The starting design is an 81-residue, three-helix minibinder directed at a bacterial hemerythrin-like domain-containing protein. All structures and binding effects here are computed predictions, and they may be mistaken.

Target sequence: MARLIDELKRDHVEIDAMLAKVRDSKITNQEAHKILIAAKGKLLAHLKKEDIQLYPVLDKSAVNDAALKRSVDFYAKDMHEITADAVAFFDKYSPADSPIDIEFAKAFGRLYSILSRRLRSEESTLYPAYAKLHPL

Starting binder sequence: SQEIQSQFMITPIQLIARNLRMAREGIEPRESYRKALKLHQQARAWLLAATEEDVSREFKARALRRLAELGRGLRAWAAAQ

Folding the sequences together gives this model.
Amino acid sequence: MARLIDELKRDHVEIDAMLAKVRDSKITNQEAHKILIAAKGKLLAHLKKEDIQLYPVLDKSAVNDAALKRSVDFYAKDMHEITADAVAFFDKYSPADSPIDIEFAKAFGRLYSILSRRLRSEESTLYPAYAKLHPL
Amino acid sequence: SQEIQSQFMITPIQLIARNLRMAREGIEPRESYRKALKLHQQARAWLLAATEEDVSREFKARALRRLAELGRGLRAWAAAQ
């Protein structure tokens, strides 16, 4: 499996673990705010890694493959929208004085569901396409 | 979809449990209890308003049982103060 894909999949595991812990009953609300700050950083670094290392390779291979081009363009646009939603969520709820209340719970549940579905879709479709092109 | 709504309900249930545990452990106990109680009232109202398009009957029943359990815990803690 390509080394980049291994790294990206490990990022997915870590991001999921951080998000699951944010609502964990075994931590405090103060600990949850610290995790939200760390989760923002991890997610943005992960997305930057995709932008710099993943998408340029896929874009180059897609020049003569219209189906791949369409898929790559869809995933890039979709991720841009998800990133905007995630940044807005973290900016609103990461401050220590932001309440972890019912509105937080609704927003967090939505973001977590959207991110989980997107990350899983990358692993089943986009990452295999890259790995086929770059086995190392 | 039902998967998205399930994530909605898992989160407030876990947050109620967190704040009840914090109250029991003496971590800002009165404030933690107040937060847990408010979350419980809001989560229960939201769950009761949810339709079968929002959540499955099976999930709703499980969530209501968990909320009842948490409600009993909240009342027991308050009564012991």

The binder's first helix makes most of the contacts. Its early turns lie along the target helix bearing Ala105 to Ser113, while its later turns meet target Arg23 and the loop that follows. The second helix adds contacts around target Ile102 and Lys106. Each mutant is compared with the reference, the best design up to that point, initially this one.

## Mutant 1: T11V, M22F, Q42L

Binder Thr11 hydrogen-bonds to target Arg23 and touches Ala105, while binder Met22 and Gln42 rest on target Thr28 and Ile102, respectively. The mutant is a much poorer predicted binder, with no reliable pose. Valine keeps threonine's shape but lacks its hydroxyl, a possible cause that cannot be separated from the other changes.

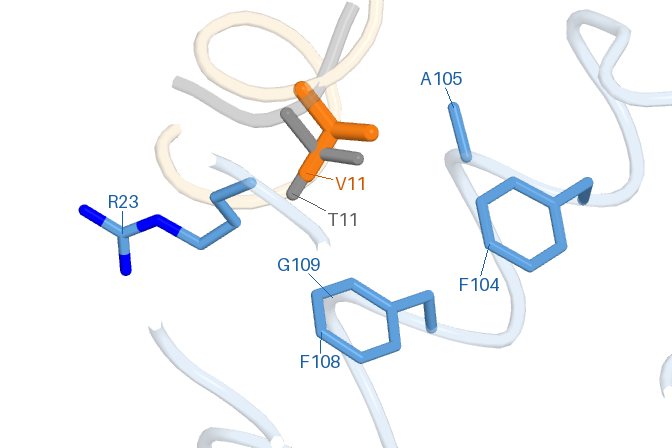
T11V is shown near target Arg23 and Ala105, with the old side chain gray, the new one orange and target residues blue. Throughout, dashed lines are the polar contacts of just the one model drawn; the text goes by what most predictions agree on, which may be fewer bonds.

## Mutant 2: L15A, N19G

Binder Leu15 sits against target Ile100 and Phe104, and binder Asn19 hydrogen-bonds to target Asn29. Together the changes are predicted to be severely damaging, and the binder cannot be placed with confidence. Alanine probably leaves the hydrophobic patch underfilled, while glycine removes the bonding amide and may loosen the helix.

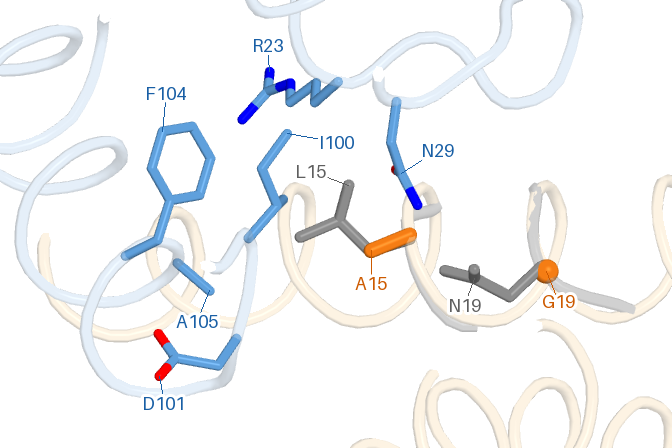
L15A and N19G are overlaid on the reference pose near target Asn29, Ile100 and Phe104.

## Mutant 3: F8H, Q42H

Binder Phe8 covers target Lys106, Gly109 and Arg110, and binder Gln42 touches target Ile102. This mutant is a poorer predicted binder. His42 keeps its contact. His8 gains a hydrogen bond to the Arg110 backbone but loses Lys106, and binder Gln7 leaves Gly109. Nonpolar coverage may matter more here than an extra hydrogen bond.

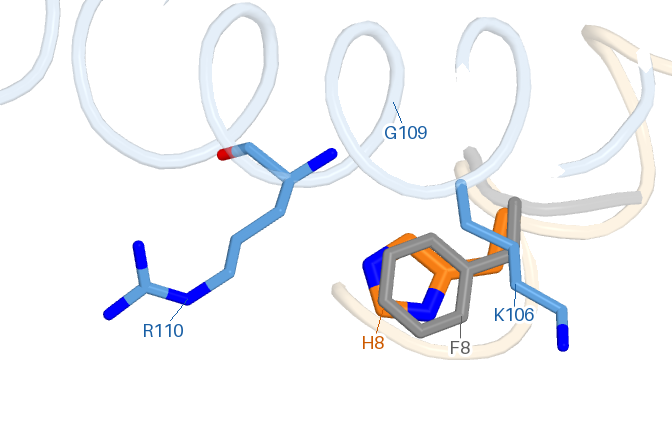
F8H is shown beside target Lys106, Gly109 and Arg110.

## Mutant 4: R21S, Q42I

Binder Arg21 hydrogen-bonds to the backbone of target Ser25 and Ile27 and lies against Lys26; binder Gln42 meets target Ile102. The pair is predicted to be highly damaging, leaving no dependable pose. Serine is probably too short to reach the loop, though Ile42 may share the blame.

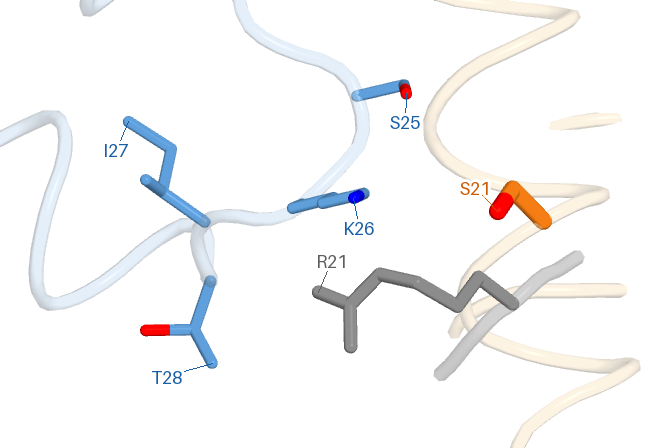
R21S is shown with the target loop from Ser25 to Thr28.

## Mutant 5: Q14M, R18L, N19Y

Binder Gln14 hydrogen-bonds to target Arg23, and binder Asn19 to target Asn29. Binder Arg18 bonds to Asn29 too, and to the backbone of target Val22, Asp24 and Ile27. The result is a far poorer predicted binder whose placement is uncertain. Largely nonpolar replacements would dismantle much of this network, although their separate costs are unknown.

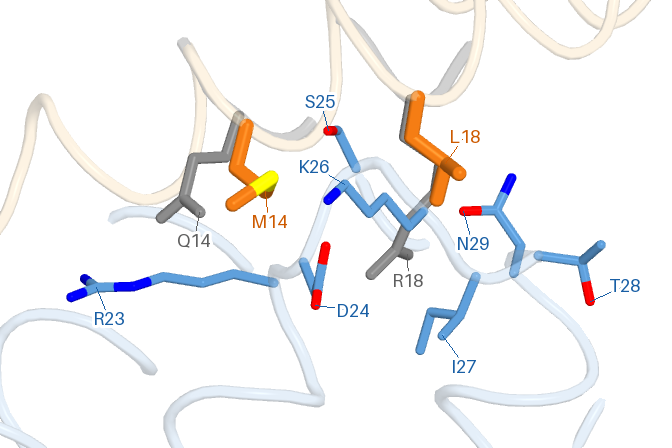
R18L and Q14M are overlaid on the reference pose beside target Arg23 through Asn29.

## Mutant 6: F8Y, T11S, L15A

Along one face of the first helix, binder Phe8 meets target Lys106, Gly109 and Arg110, Thr11 meets target Arg23 and Ala105, and Leu15 meets target Ile100 and Phe104. Changing all three is predicted to be very damaging. No trustworthy pose emerges. L15A also occurs in mutant 2, which casts suspicion on lost hydrophobic bulk without isolating it.

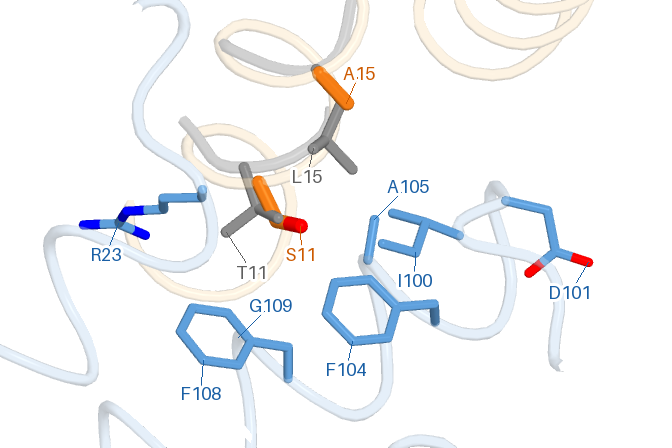
T11S and L15A are overlaid on the reference pose near target Arg23, Ile100, Phe104 and Ala105.

## Mutant 7: M9F, W77F

Neither binder Met9, in the first helix, nor Trp77, in the third, touches the target consistently. The mutant is a better predicted binder and becomes the reference, carrying both changes forward. The phenylalanines also make no lasting target contact. Elsewhere, binder Ile4 gains a backbone hydrogen bond to target Ser113, and binder Pro12 loses target Ile102. These shifts do not clearly explain the gain; altered packing within the binder might.

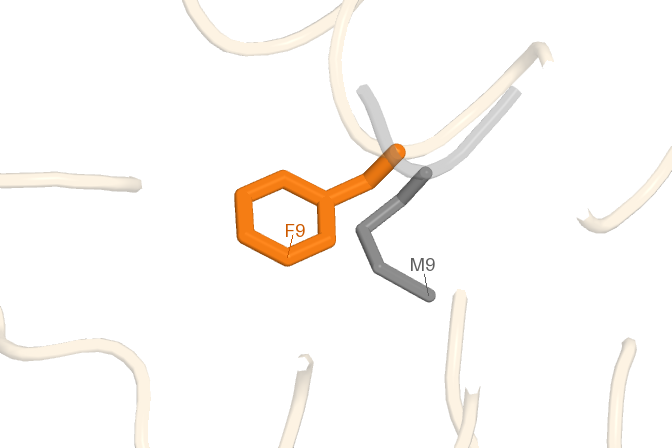
M9F is shown with no target residue close enough to be drawn.

## Mutant 8: Q7L, R21T

Binder Gln7 hydrogen-bonds to target Arg23 and touches Ser113, while binder Arg21 bonds to the target backbone at Ser25 and Ile27. These changes are predicted to be damaging. Leu7 only grazes Arg23, and Thr21 scarcely reaches Ser25. Binder Pro12 regains Ile102, but Ile4 loses its bond to Ser113. The missing hydrogen bonds probably account for the decline.

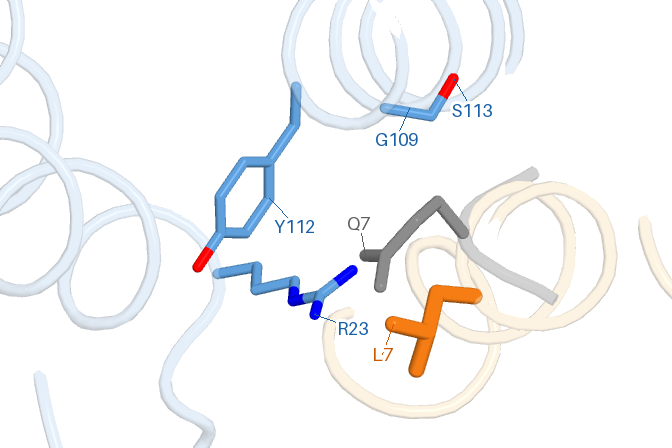
Q7L is shown near target Arg23, Gly109, Tyr112 and Ser113.

## Mutant 9: Q7M, W46R

Binder Gln7 bridges target Arg23 and Ser113, and binder Trp46, in the second helix, rests on target Lys106. This is a much poorer predicted binder, without a credible pose. Methionine cannot match the amide's hydrogen bonding, and arginine would bring a positive charge toward the lysine; either could contribute.

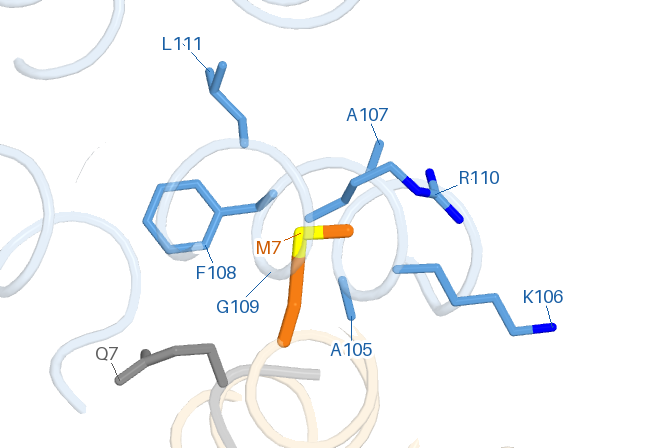
Q7M is overlaid on the reference pose beside target Ala105 through Leu111.

## Mutant 10: F8H, R18Q

In this reference, binder Phe8 contacts target Arg110, and binder Arg18 bonds to the target backbone at Val22, Asp24 and Ile27. The combination is predicted to be strongly damaging, and the pose becomes unreliable. Mutant 3 kept a pose with F8H, albeit in another background, so suspicion falls on Gln18: it is polar but lacks arginine's reach and many donors.

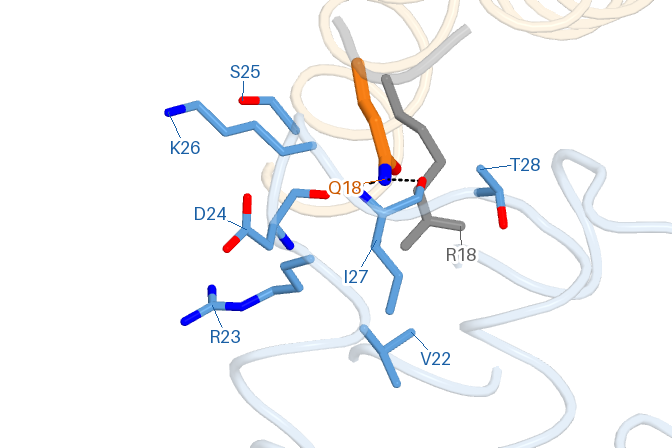
R18Q is shown beside target Val22 through Thr28.

## Mutant 11: I4V, L15Q

Binder Ile4 touches target Ser113 and bonds to it through the backbone; binder Leu15 contacts target Ile100, Phe104 and Ala105. The mutant is a far poorer predicted binder. Val4 only brushes Ser113, and binder Gln7 loses that contact, though Pro12 recovers Ile102. Gln15 still meets Ile100 and Phe104 but not Ala105. Burying a polar amide against this hydrophobic patch is probably costly, and the shorter valine may add to the loss.

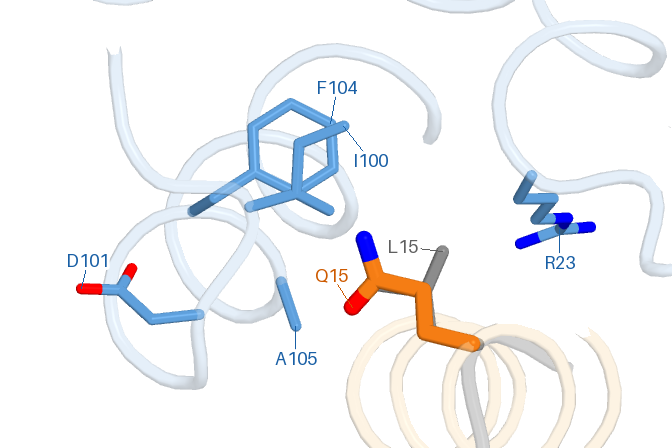
L15Q is shown near target Ile100, Phe104 and Ala105.

## Mutant 12: E3Q, I27L, K35H

Binder Glu3 forms a salt bridge with target Arg120, while binder Ile27 and Lys35 lightly touch target Thr28 and Asn29, respectively. The changes are predicted to be tolerated, with no clear gain, so the reference stays. Gln3 loses the salt bridge, binder Ile4 loses its bond to Ser113, and Leu27 remains marginal. His35 bonds to the target Ile100 backbone and touches Asp101. Gains and losses may cancel, or these peripheral contacts may matter little.

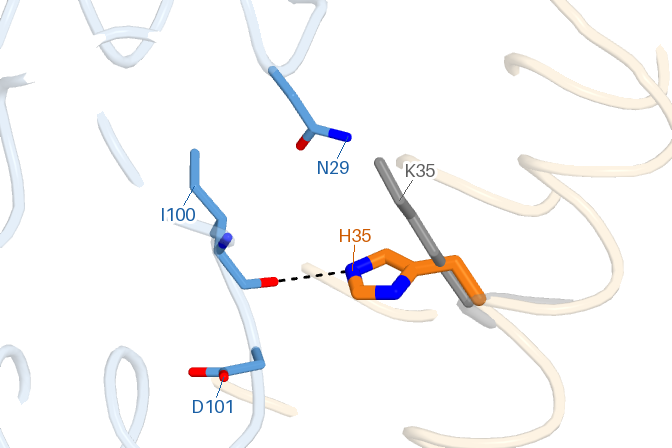
K35H is shown near target Asn29, Ile100 and Asp101.

## Mutant 13: F8M, A17E, A63M

Binder Phe8 lies on target Arg110, binder Ala17 just reaches target Ser25, and binder Ala63 has no persistent target contact. The set is predicted to be advantageous, and all three changes enter the new reference. Met8 spans Lys106, Gly109 and Arg110, while Glu17 and Met63 add no contacts. Binder Ile4 trades its Ser113 hydrogen bond for packing against target Arg110 and Ile114, and binder Gln7 adds a backbone hydrogen bond with Arg23. Flexible methionine may let the helix settle closer, but its effect is not isolated.

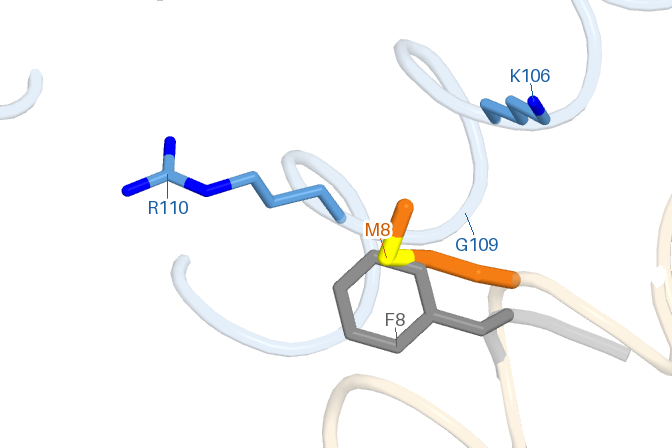
F8M is shown beside target Lys106, Gly109 and Arg110.

## Mutant 14: M8F, Q14N

Binder Met8 spans target Lys106, Gly109 and Arg110, and binder Gln14 both bonds to and lies against target Arg23. The mutant is a poorer predicted binder. Phe8 misses Lys106, and binder Ile4 loses Arg110, Ser113 and Ile114. The shorter Asn14 bonds to the Arg23 backbone without packing against the residue. This fits a preference for methionine at position 8, though Asn14 could also be responsible.

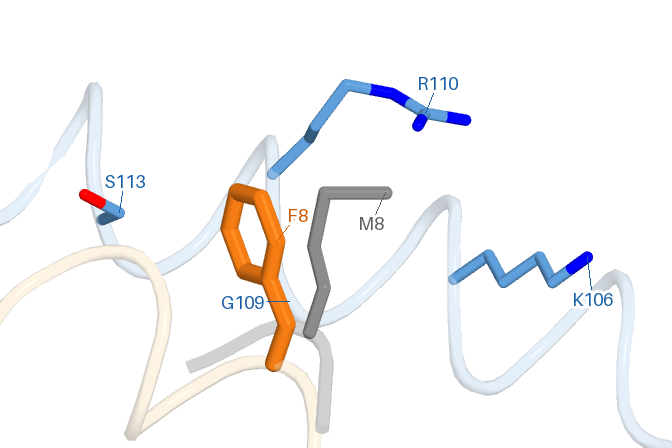
M8F is shown near target Lys106, Gly109, Arg110 and Ser113.

## Mutant 15: I4F, R18N

Binder Ile4 nestles against target Arg110, Ser113 and Ile114, while binder Arg18 holds the target backbone at Val22, Asp24 and Ile27. Replacing both is predicted to be severely damaging, and no convincing pose remains. Asparagine, like leucine and glutamine before it, probably cannot reproduce arginine's network. Phenylalanine may also crowd position 4.

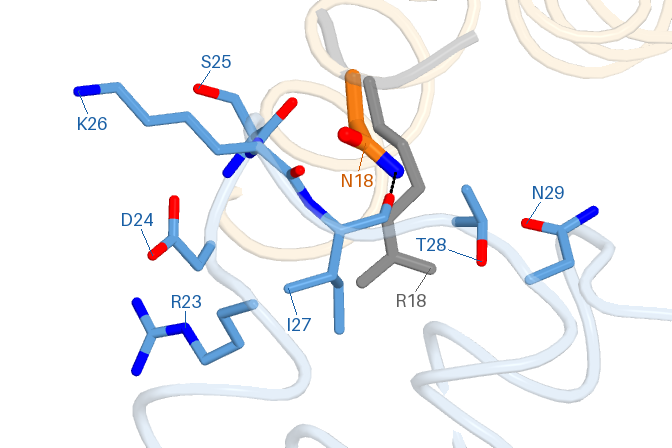
R18N is shown beside target Arg23 through Asn29.

## Mutant 16: Q7E, W46K

Binder Gln7 bonds to target Arg23 and contacts Gly109, Tyr112 and Ser113; binder Trp46 leans on target Lys106. The outcome is a poorer predicted binder. Glu7 keeps the packing and forms a salt bridge with Arg23, but Lys46 puts a like charge near Lys106. Repulsion and lost aromatic packing are plausible causes, as with W46R, leaving the value of Glu7 unresolved.

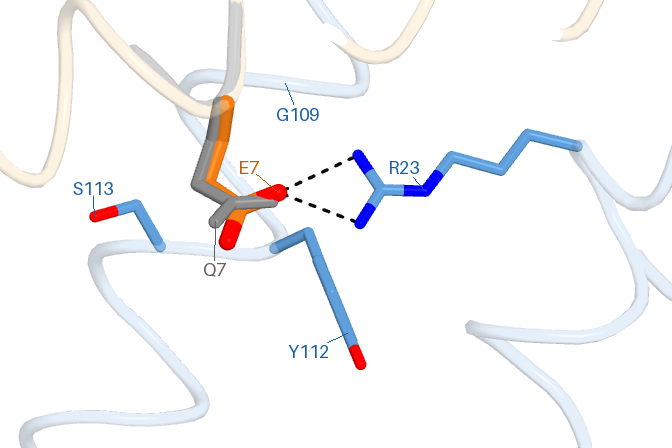
Q7E is shown near target Arg23, Gly109, Tyr112 and Ser113.

## Mutant 17: M8F, Q14N, E69A

Binder Met8 covers target Lys106, Gly109 and Arg110, binder Gln14 engages target Arg23, and binder Glu69, in the third helix, makes no regular target contact. These changes are predicted to be damaging. Much as in mutant 14, Phe8 misses Lys106, Asn14 bonds only to the Arg23 backbone, and binder Ile4 loses Arg110 and Ile114. Binder Gln7 also leaves Gly109. Ala69 adds no contact and offers no evident rescue.

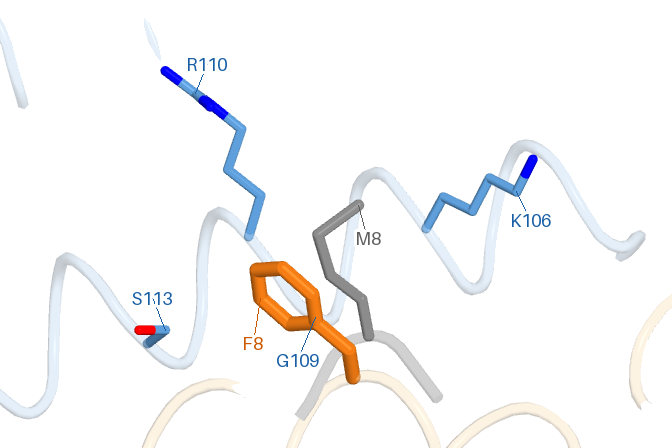
M8F is drawn with target Lys106, Gly109, Arg110 and Ser113.

## The design and its target

The best design is mutant 13, which carries F8M, M9F, A17E, A63M and W77F. It is a far better predicted binder than the start, with a confidently modelled interface.

Final binder sequence: SQEIQSQMFITPIQLIERNLRMAREGIEPRESYRKALKLHQQARAWLLAATEEDVSREFKARMLRRLAELGRGLRAFAAAQ

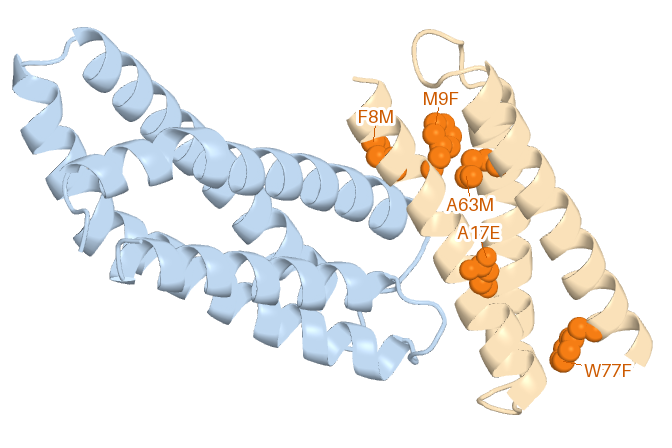
The final complex shows the target in pale blue, the binder in pale orange and side chains that differ from the start as orange spheres.

Every mutant combines changes, so preferences at single positions are inferences. The predictions favor a helix with long hydrogen-bond donors facing the target loop: Arg18 and Arg21 for its backbone, supported by Asn19 at target Asn29. Target Arg23 appears to want polar partners, supplied by binder Gln7, Thr11 and Gln14.

Nonpolar side chains are favored elsewhere: binder Leu15 on target Ile100 and Phe104, Met8 across target Lys106, Gly109 and Arg110, Ile4 near target Ile114, and Trp46 against target Lys106. Changes away from the interface may also help. The predictions argue against shortening the two arginines, stripping polar groups from around Arg23, making position 15 small or polar, and placing a positive charge at position 46.